The target is the immunity protein Imm1 from Burkholderiaceae, and the chain studied here may be only one domain of it. The binder is a small protein of 91 residues whose contacts come from three helices.

Target sequence: MIEALKMQYFGGACEMHARQELEAALAQWSGVANDYWLSHGNAKFPALAVMANGPLATAHYFPDARHPGFISIGNVNGLDPEGTSTFFLTDTETTDVANYRVIPIEVAWEAAREFAECSRRPNCIEWIEL

Starting binder sequence: MSFEEDDDDDDEEEKLRFALAVARIFFEEAYEYLEKKEKKFKNPEAKKKLDAAFKAAMRRYLFIVRSDDLDDDEIVEAAEEFIERAIKIVQ

The predicted pose of the binder on its target:
Amino acid sequence: MIEALKMQYFGGACEMHARQELEAALAQWSGVANDYWLSHGNAKFPALAVMANGPLATAHYFPDARHPGFISIGNVNGLDPEGTSTFFLTDTETTDVANYRVIPIEVAWEAAREFAECSRRPNCIEWIEL
Amino acid sequence: MSFEEDDDDDDEEEKLRFALAVARIFFEEAYEYLEKKEKKFKNPEAKKKLDAAFKAAMRRYLFIVRSDDLDDDEIVEAAEEFIERAIKIVQ
């Protein structure tokens, strides 16, 4: 981890300076829906954003403040490819995300680990550029 | 020296609710405009890209509102800017 990793979420934020702090933060994941924004130092971008809800996630990568971003592509067993999954924009407001964008939560956390080591777009996720 | 209570969470929640309400107005207007003016909405793939672009713009906008602690006027300006950027993506 080259710089402090910042993580912002509903009702809080934390700053991590070592890999074990990130692992401790990820171990606190409860399954309760949230929206995690990861960045380094005092910069807001690049950012890895993960909407999480139980076993499911969907991710965005924003390489800078101007780029429209990248969206995750997945194929979670048991999800209807033509359907949607529910995530949260705020602690009270939901959004429906098309299932082709949904990934397993474990893949999202692996992407968080990759992003923590450097600000590059994580390789463990298949992306579409917007 | 003052030991005042920190009520930033209540202010932040109120700010995010305002920001979301503003953005919904602008995004709904943009959706209506594009549906009426553009044959793109007859193409399912183009509609998926439009939806994804608008959702990504909404998420980034809300993140900026929180991170930069924007005031009401700045929130309105940001919403306009992010929706304009999203429209360019789909054109």

The site posed a mixed chemical problem. Its middle offered the target's greasy and aromatic side chains, among them Trp37, Phe45, Met51, Phe62 and Leu89. Around them sat charges of both signs: Lys44 and Arg66 on one hand, Asp35, Asp91 and Glu93 on the other. A binder had to cover the first group without leaving the second poorly matched. In the starting design, helix 2 did most of this work. Its Arg59 and Arg60 reached both greasy and polar partners, and its Phe63 lay against Trp37, Lys44 and Phe45. Helix 1 faced the acidic residues, and helix 3 touched the edge near Pro68.

Structures and rankings alike were computed, not measured, so experiments might show different effects on binding. Each mutant was compared with the working design, meaning the best one so far.

The first mutant combined two replacements, Leu20Phe on helix 1 and Leu62Arg on helix 2. It was predicted to weaken binding greatly, so the working design stayed as it was. Leu20 had rested on the target's Glu93 and Leu62 on its Leu89. Phe20 kept no steady contact, while Arg62 formed a salt bridge with Glu93. The whole pose shifted, and the salt bridge between the binder's Arg24 and Glu93 was lost. Because the two replacements came together, the blame can't be divided.

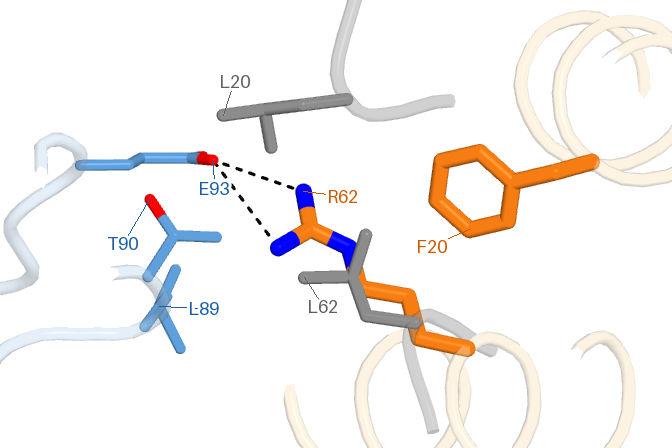
Close-up of Leu20Phe and Leu62Arg beside the target's Leu89, Thr90 and Glu93, with old side chains gray, new ones orange and target residues blue. Only one of the repeated predictions is pictured each time, with dashes for its possible hydrogen bonds; the discussion ignores those that don't recur across predictions.

The second mutant carried Phe82Met on helix 3. It ranked level with the working design and was not adopted. Neither side chain had a steady contact with the target, which probably explains the small effect. The binder's Ile64 did lose its contact with Lys44, without visible cost in the ranking.

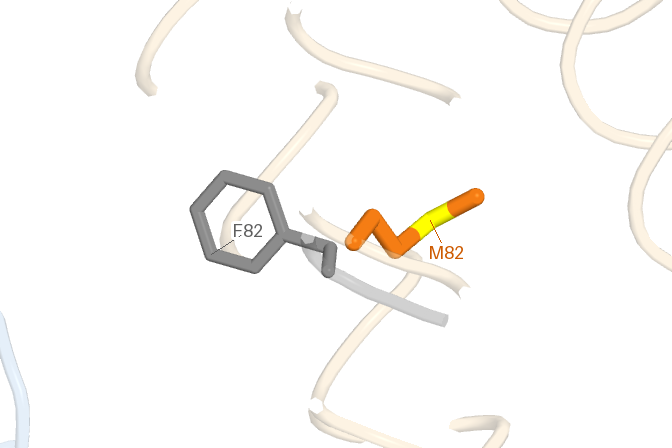
Close-up of Phe82Met, with no target residue near enough to be drawn.

Next came Asp11Ser on helix 1 together with Ile89Ser on helix 3. Predicted binding was essentially unchanged, and neither replacement was kept. Residue 11 touched nothing on the target before or after. Ser89, though smaller and more polar than isoleucine, still rested against the target's Pro68, so the contacts there changed little.

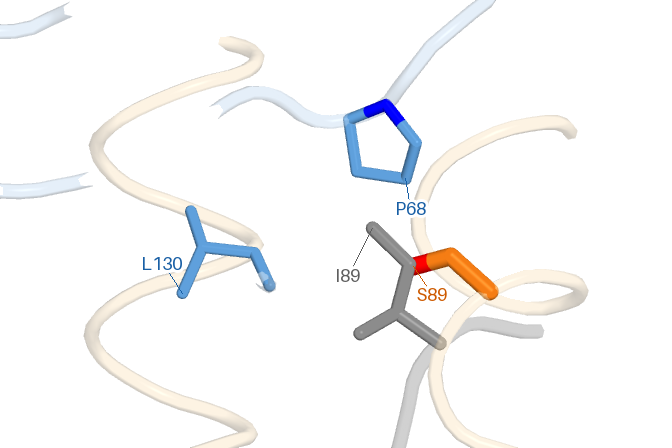
Close-up of Ile89Ser beside the target's Pro68 and Leu130.

Glu77Asp, on helix 3, was then tried alone. The mutant ranked about equal to the working design, which was retained. Both side chains are acidic and neither met the target, so a muted response seems reasonable. Small contact changes appeared elsewhere, at the binder's Arg60 and Arg85.

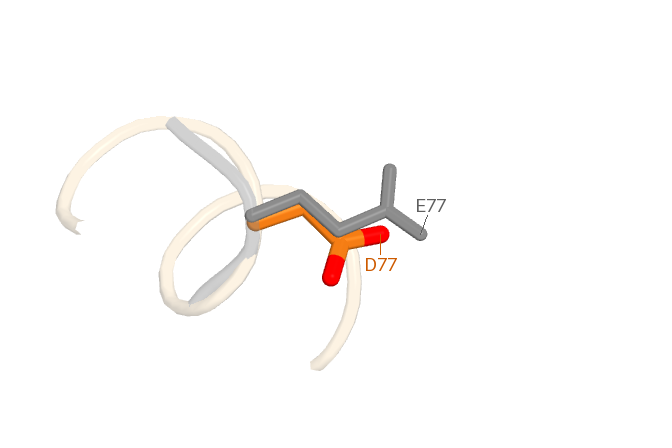
Close-up of Glu77Asp, with no target residue near enough to be drawn.

Arg60Trp changed the middle of helix 2. This mutant was predicted to weaken binding and was dropped. Arg60 had lain against the target's Phe45, Phe62 and Pro68 while its side chain hydrogen-bonded to the backbone of His67. Trp60 touched even more residues, adding Ala65, Arg66 and His67, but the hydrogen bond was gone. The binder's Arg59 and Ile64 also lost contacts. Greater bulk apparently did not make up for these losses.

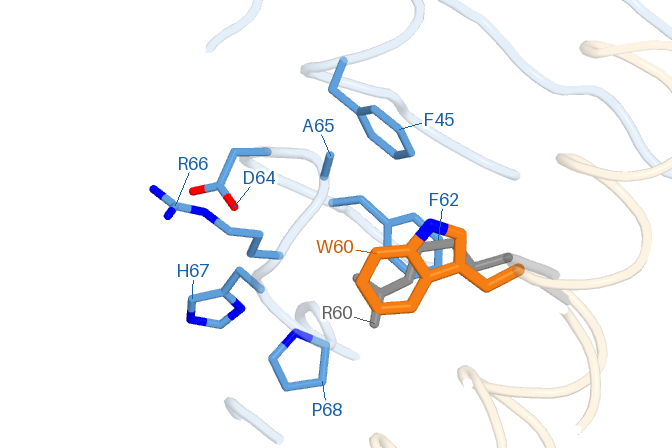
Close-up of Arg60Trp beside the target's Phe45, Phe62, Asp64, Ala65, Arg66, His67 and Pro68.

Met58Val, also on helix 2, left the predicted ranking much the same, and methionine stayed. Neither residue had a steady contact with the target. One greasy side chain had replaced another away from the interface, which may be why so little changed.

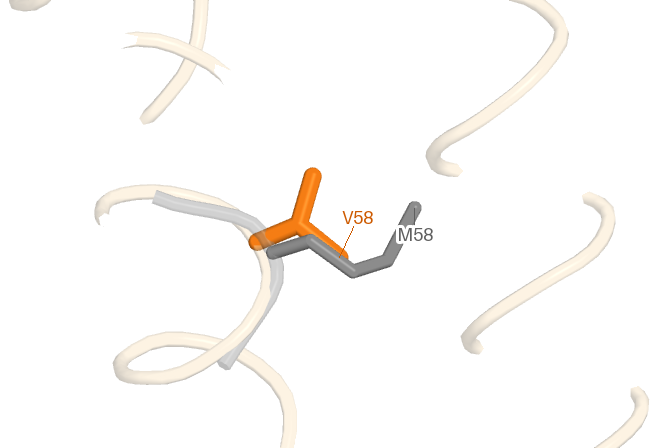
Close-up of Met58Val, with no target residue near enough to be drawn.

Leu20Asn returned to helix 1, this time without a partner. It ranked about the same as the working design and was not carried forward. Leu20 had touched the target's Glu93; Asn20 touched both Glu93 and Thr90. The surroundings here are partly polar, so a polar side chain was plausibly tolerated.

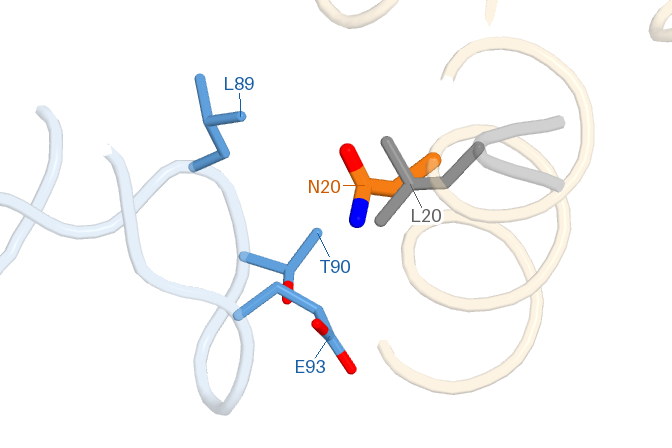
Close-up of Leu20Asn beside the target's Leu89, Thr90 and Glu93.

Phe63Tyr, on helix 2, was predicted to strengthen binding, and it joined the working design. Phe63 had lain against the target's Trp37, Lys44 and Phe45. Tyr63 kept all three, added Ala47, and hydrogen-bonded through its side chain to the backbone of Lys44. The likely benefit was a polar group gained without giving up the aromatic ring. Two contacts also appeared elsewhere, from the binder's Arg17 to Asp91 and from its Arg66 to Gln8, and their share in the gain is unknown.

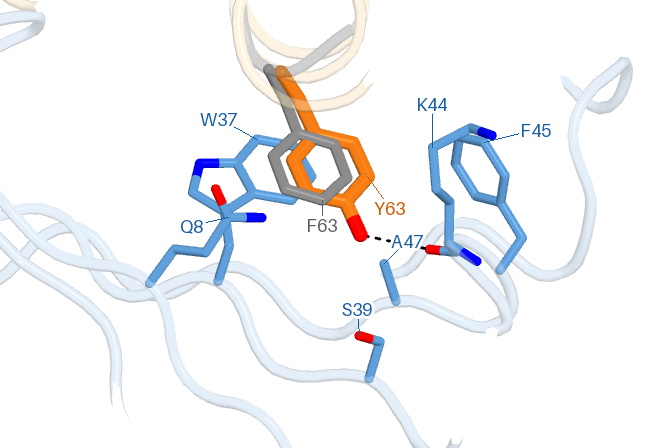
Close-up of Phe63Tyr beside the target's Gln8, Trp37, Ser39, Lys44, Phe45 and Ala47.

With Tyr63 in place, Glu13Asn was tested on helix 1. The ranking barely moved, so glutamate remained. Glu13 had sat close to the target's Asp91, an unfavorable pairing of like charges. Asn13 removed that clash and formed a hydrogen bond with Asp91, yet no predicted gain followed. The contacts don't explain why.

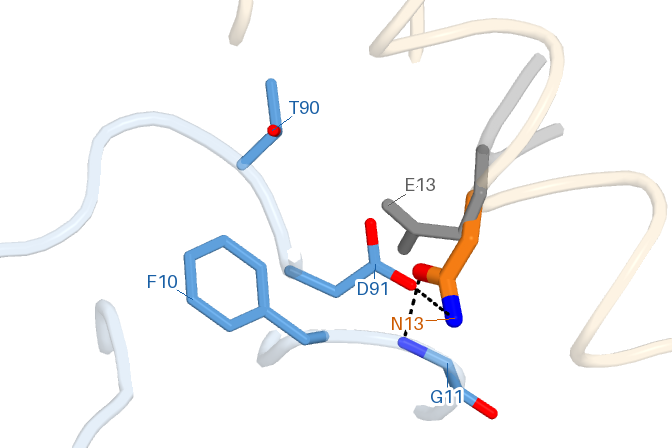
Close-up of Glu13Asn beside the target's Phe10, Gly11, Thr90 and Asp91.

Arg60Ala came back to helix 2. The mutant ranked far lower and was rejected. In the working design, Arg60 touched the target's Phe45 and Phe62 and hydrogen-bonded to the backbone of His67. Ala60 kept only the contact with Phe62, most likely because its side chain is so short. Contacts from helix 1 to Asp91 and Leu89 disappeared too.

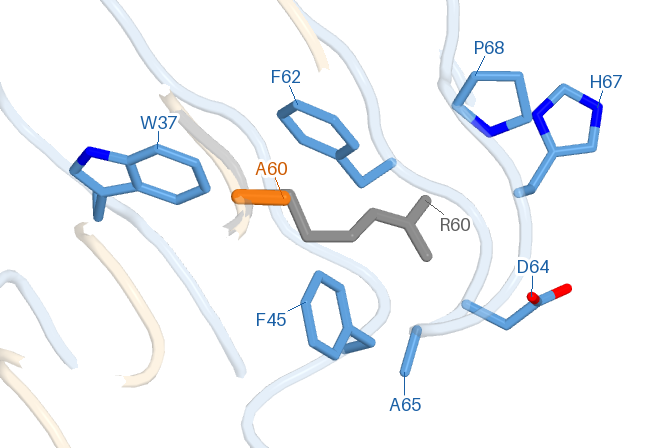
Close-up of Arg60Ala beside the target's Trp37, Phe45, Phe62, Asp64, Ala65, His67 and Pro68.

Arg60Thr put a small polar residue at the same position. Binding was again predicted to weaken, though less drastically than with alanine, and arginine stayed. Thr60 touched Phe45 but lost Phe62 and the hydrogen bond to His67. Polarity alone, without arginine's length, seems not to have been enough. The same helix 1 contacts vanished as with alanine.

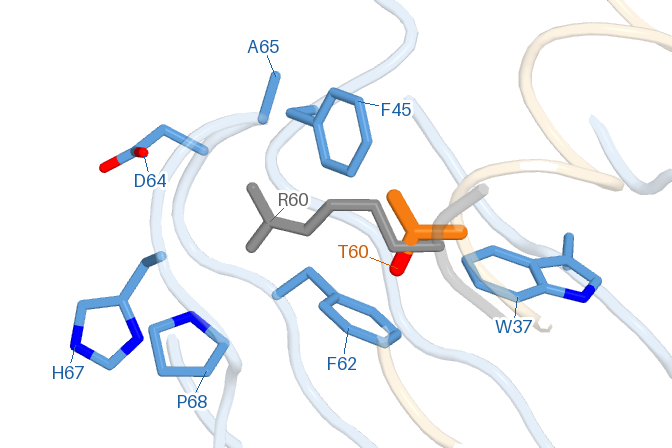
Close-up of Arg60Thr beside the target's Trp37, Phe45, Phe62, Asp64, Ala65, His67 and Pro68.

Lys48Arg, near the start of helix 2, made no real difference to the ranking, and lysine was kept. Both residues made only slight contact with the target's Tyr100, and both are positively charged, which fits the flat result. The binder's Arg66 lost its hydrogen bond to Gln8 without a clear penalty.

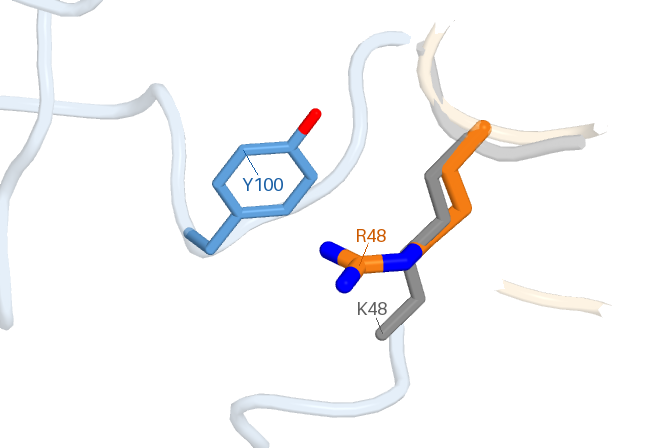
Close-up of Lys48Arg beside the target's Tyr100.

Arg60Gly took the side chain away altogether. This mutant was predicted to bind much more weakly, and it was discarded. Gly60 had no steady contact with the target, and the pose shifted. With no side chain, glycine could not replace what arginine had supplied, and the helix 1 contacts were lost once more.

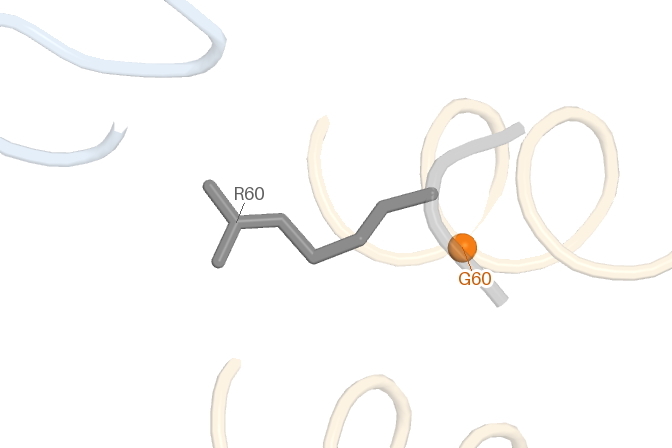
Close-up of Arg60Gly, with the old binder laid onto the new pose and no target residue near enough to be drawn.

Arg59Phe changed the neighboring position on helix 2. It ranked higher and was adopted alongside Tyr63. Arg59 had formed a salt bridge with the target's Asp35, hydrogen-bonded to His60, and lain against Trp37, Met51 and His60. Phe59 gave up both polar interactions but kept the other three contacts and added Leu89. An uncharged aromatic ring probably suited these largely greasy and aromatic neighbors better.

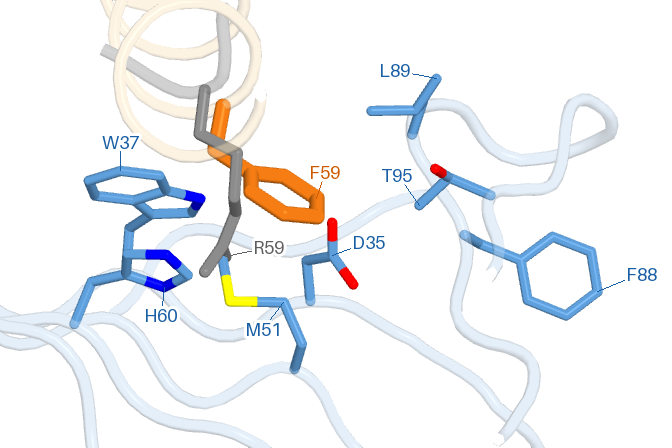
Close-up of Arg59Phe beside the target's Asp35, Trp37, Met51, His60, Phe88, Leu89 and Thr95.

Leu20Tyr on helix 1 and Lys49Tyr on helix 2 were introduced together. The pair was predicted to strengthen binding, and both entered the working design. Tyr20 kept the contacts with Leu89 and Glu93 and added Thr90. Tyr49, where lysine had made no steady contact, lay against Leu130 and hydrogen-bonded to its backbone. Tyrosine's mix of ring and hydroxyl may suit both places, but the pair was never separated. The salt bridge from the binder's Arg24 to Glu93 was lost, while its Arg66 gained hydrogen bonds to Gln8 and to the backbone of Gly12.

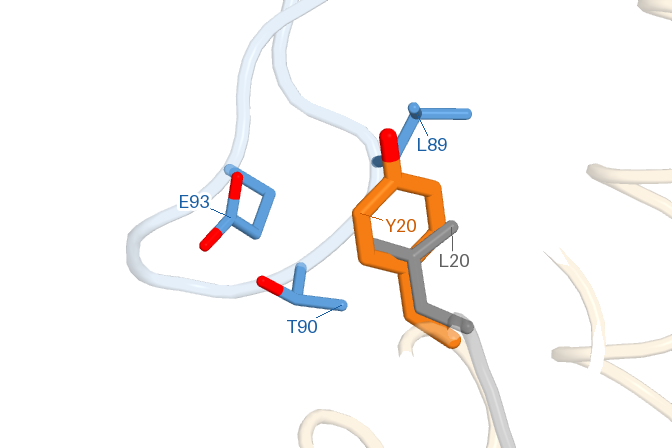
Close-up of Leu20Tyr beside the target's Leu89, Thr90 and Glu93.

Ala52Leu enlarged a small residue on helix 2. The mutant ranked lower, so alanine remained. Ala52 had only grazed the target, whereas Leu52 lay firmly against Ile71, Arg101 and Leu130. Meanwhile, the binder's Lys55 lost contacts with Thr95 and Val97, and its Ala56 lost Phe62. The added bulk may have disturbed those neighbors.

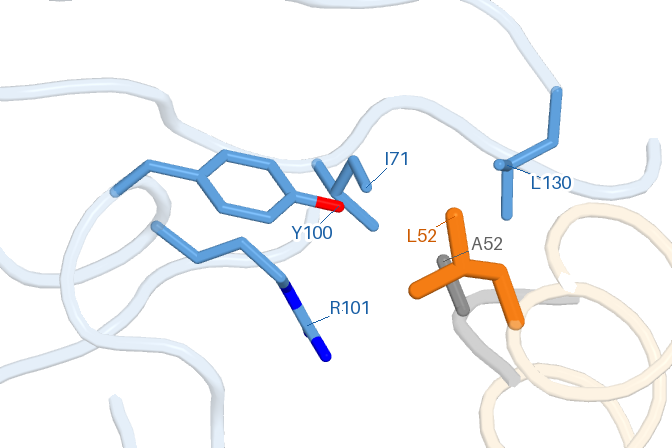
Close-up of Ala52Leu beside the target's Ile71, Tyr100, Arg101 and Leu130.

The best design overall was therefore the one carrying Leu20Tyr, Lys49Tyr, Arg59Phe and Phe63Tyr. It was predicted to bind far better than the starting design, with a confidently modelled interface.

Final binder sequence: MSFEEDDDDDDEEEKLRFAYAVARIFFEEAYEYLEKKEKKFKNPEAKKYLDAAFKAAMFRYLYIVRSDDLDDDEIVEAAEEFIERAIKIVQ

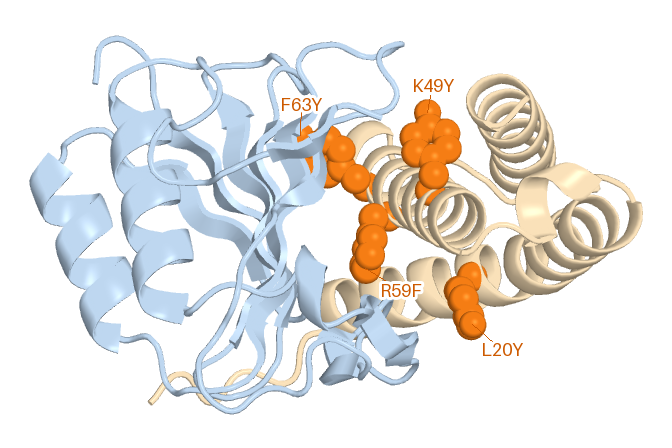
The whole final complex, with the target pale blue, the binder pale orange, and the side chains that differ from the start shown as orange spheres.

For this target, the predictions favor a binder whose second helix carries the interface. Position 60 wants arginine, long enough to touch Phe45 and Phe62 while its side chain hydrogen-bonds to the backbone of His67. Tryptophan, threonine, alanine and glycine all lost that bond and all ranked lower. Position 63 favors tyrosine, an aromatic ring with a polar group for the backbone of Lys44. Position 59 favors phenylalanine against Trp37, Met51, His60 and Leu89, even at the cost of a salt bridge with Asp35.

Tyrosines at 20 and 49 are favored as a pair, though either might account for the gain. Position 20 also accepted asparagine without a clear change. Position 52 is better left small, since leucine won new contacts but ranked lower. Leu20Phe with Leu62Arg is a combination to avoid, although which half did the harm is unresolved. Single conservative changes at 48, 58, 77 and 82, where target contact was slight or absent, made little difference. The broader lesson is that more contacts did not always mean stronger predicted binding: what a new side chain gains must be weighed against what it, and its neighbors, give up.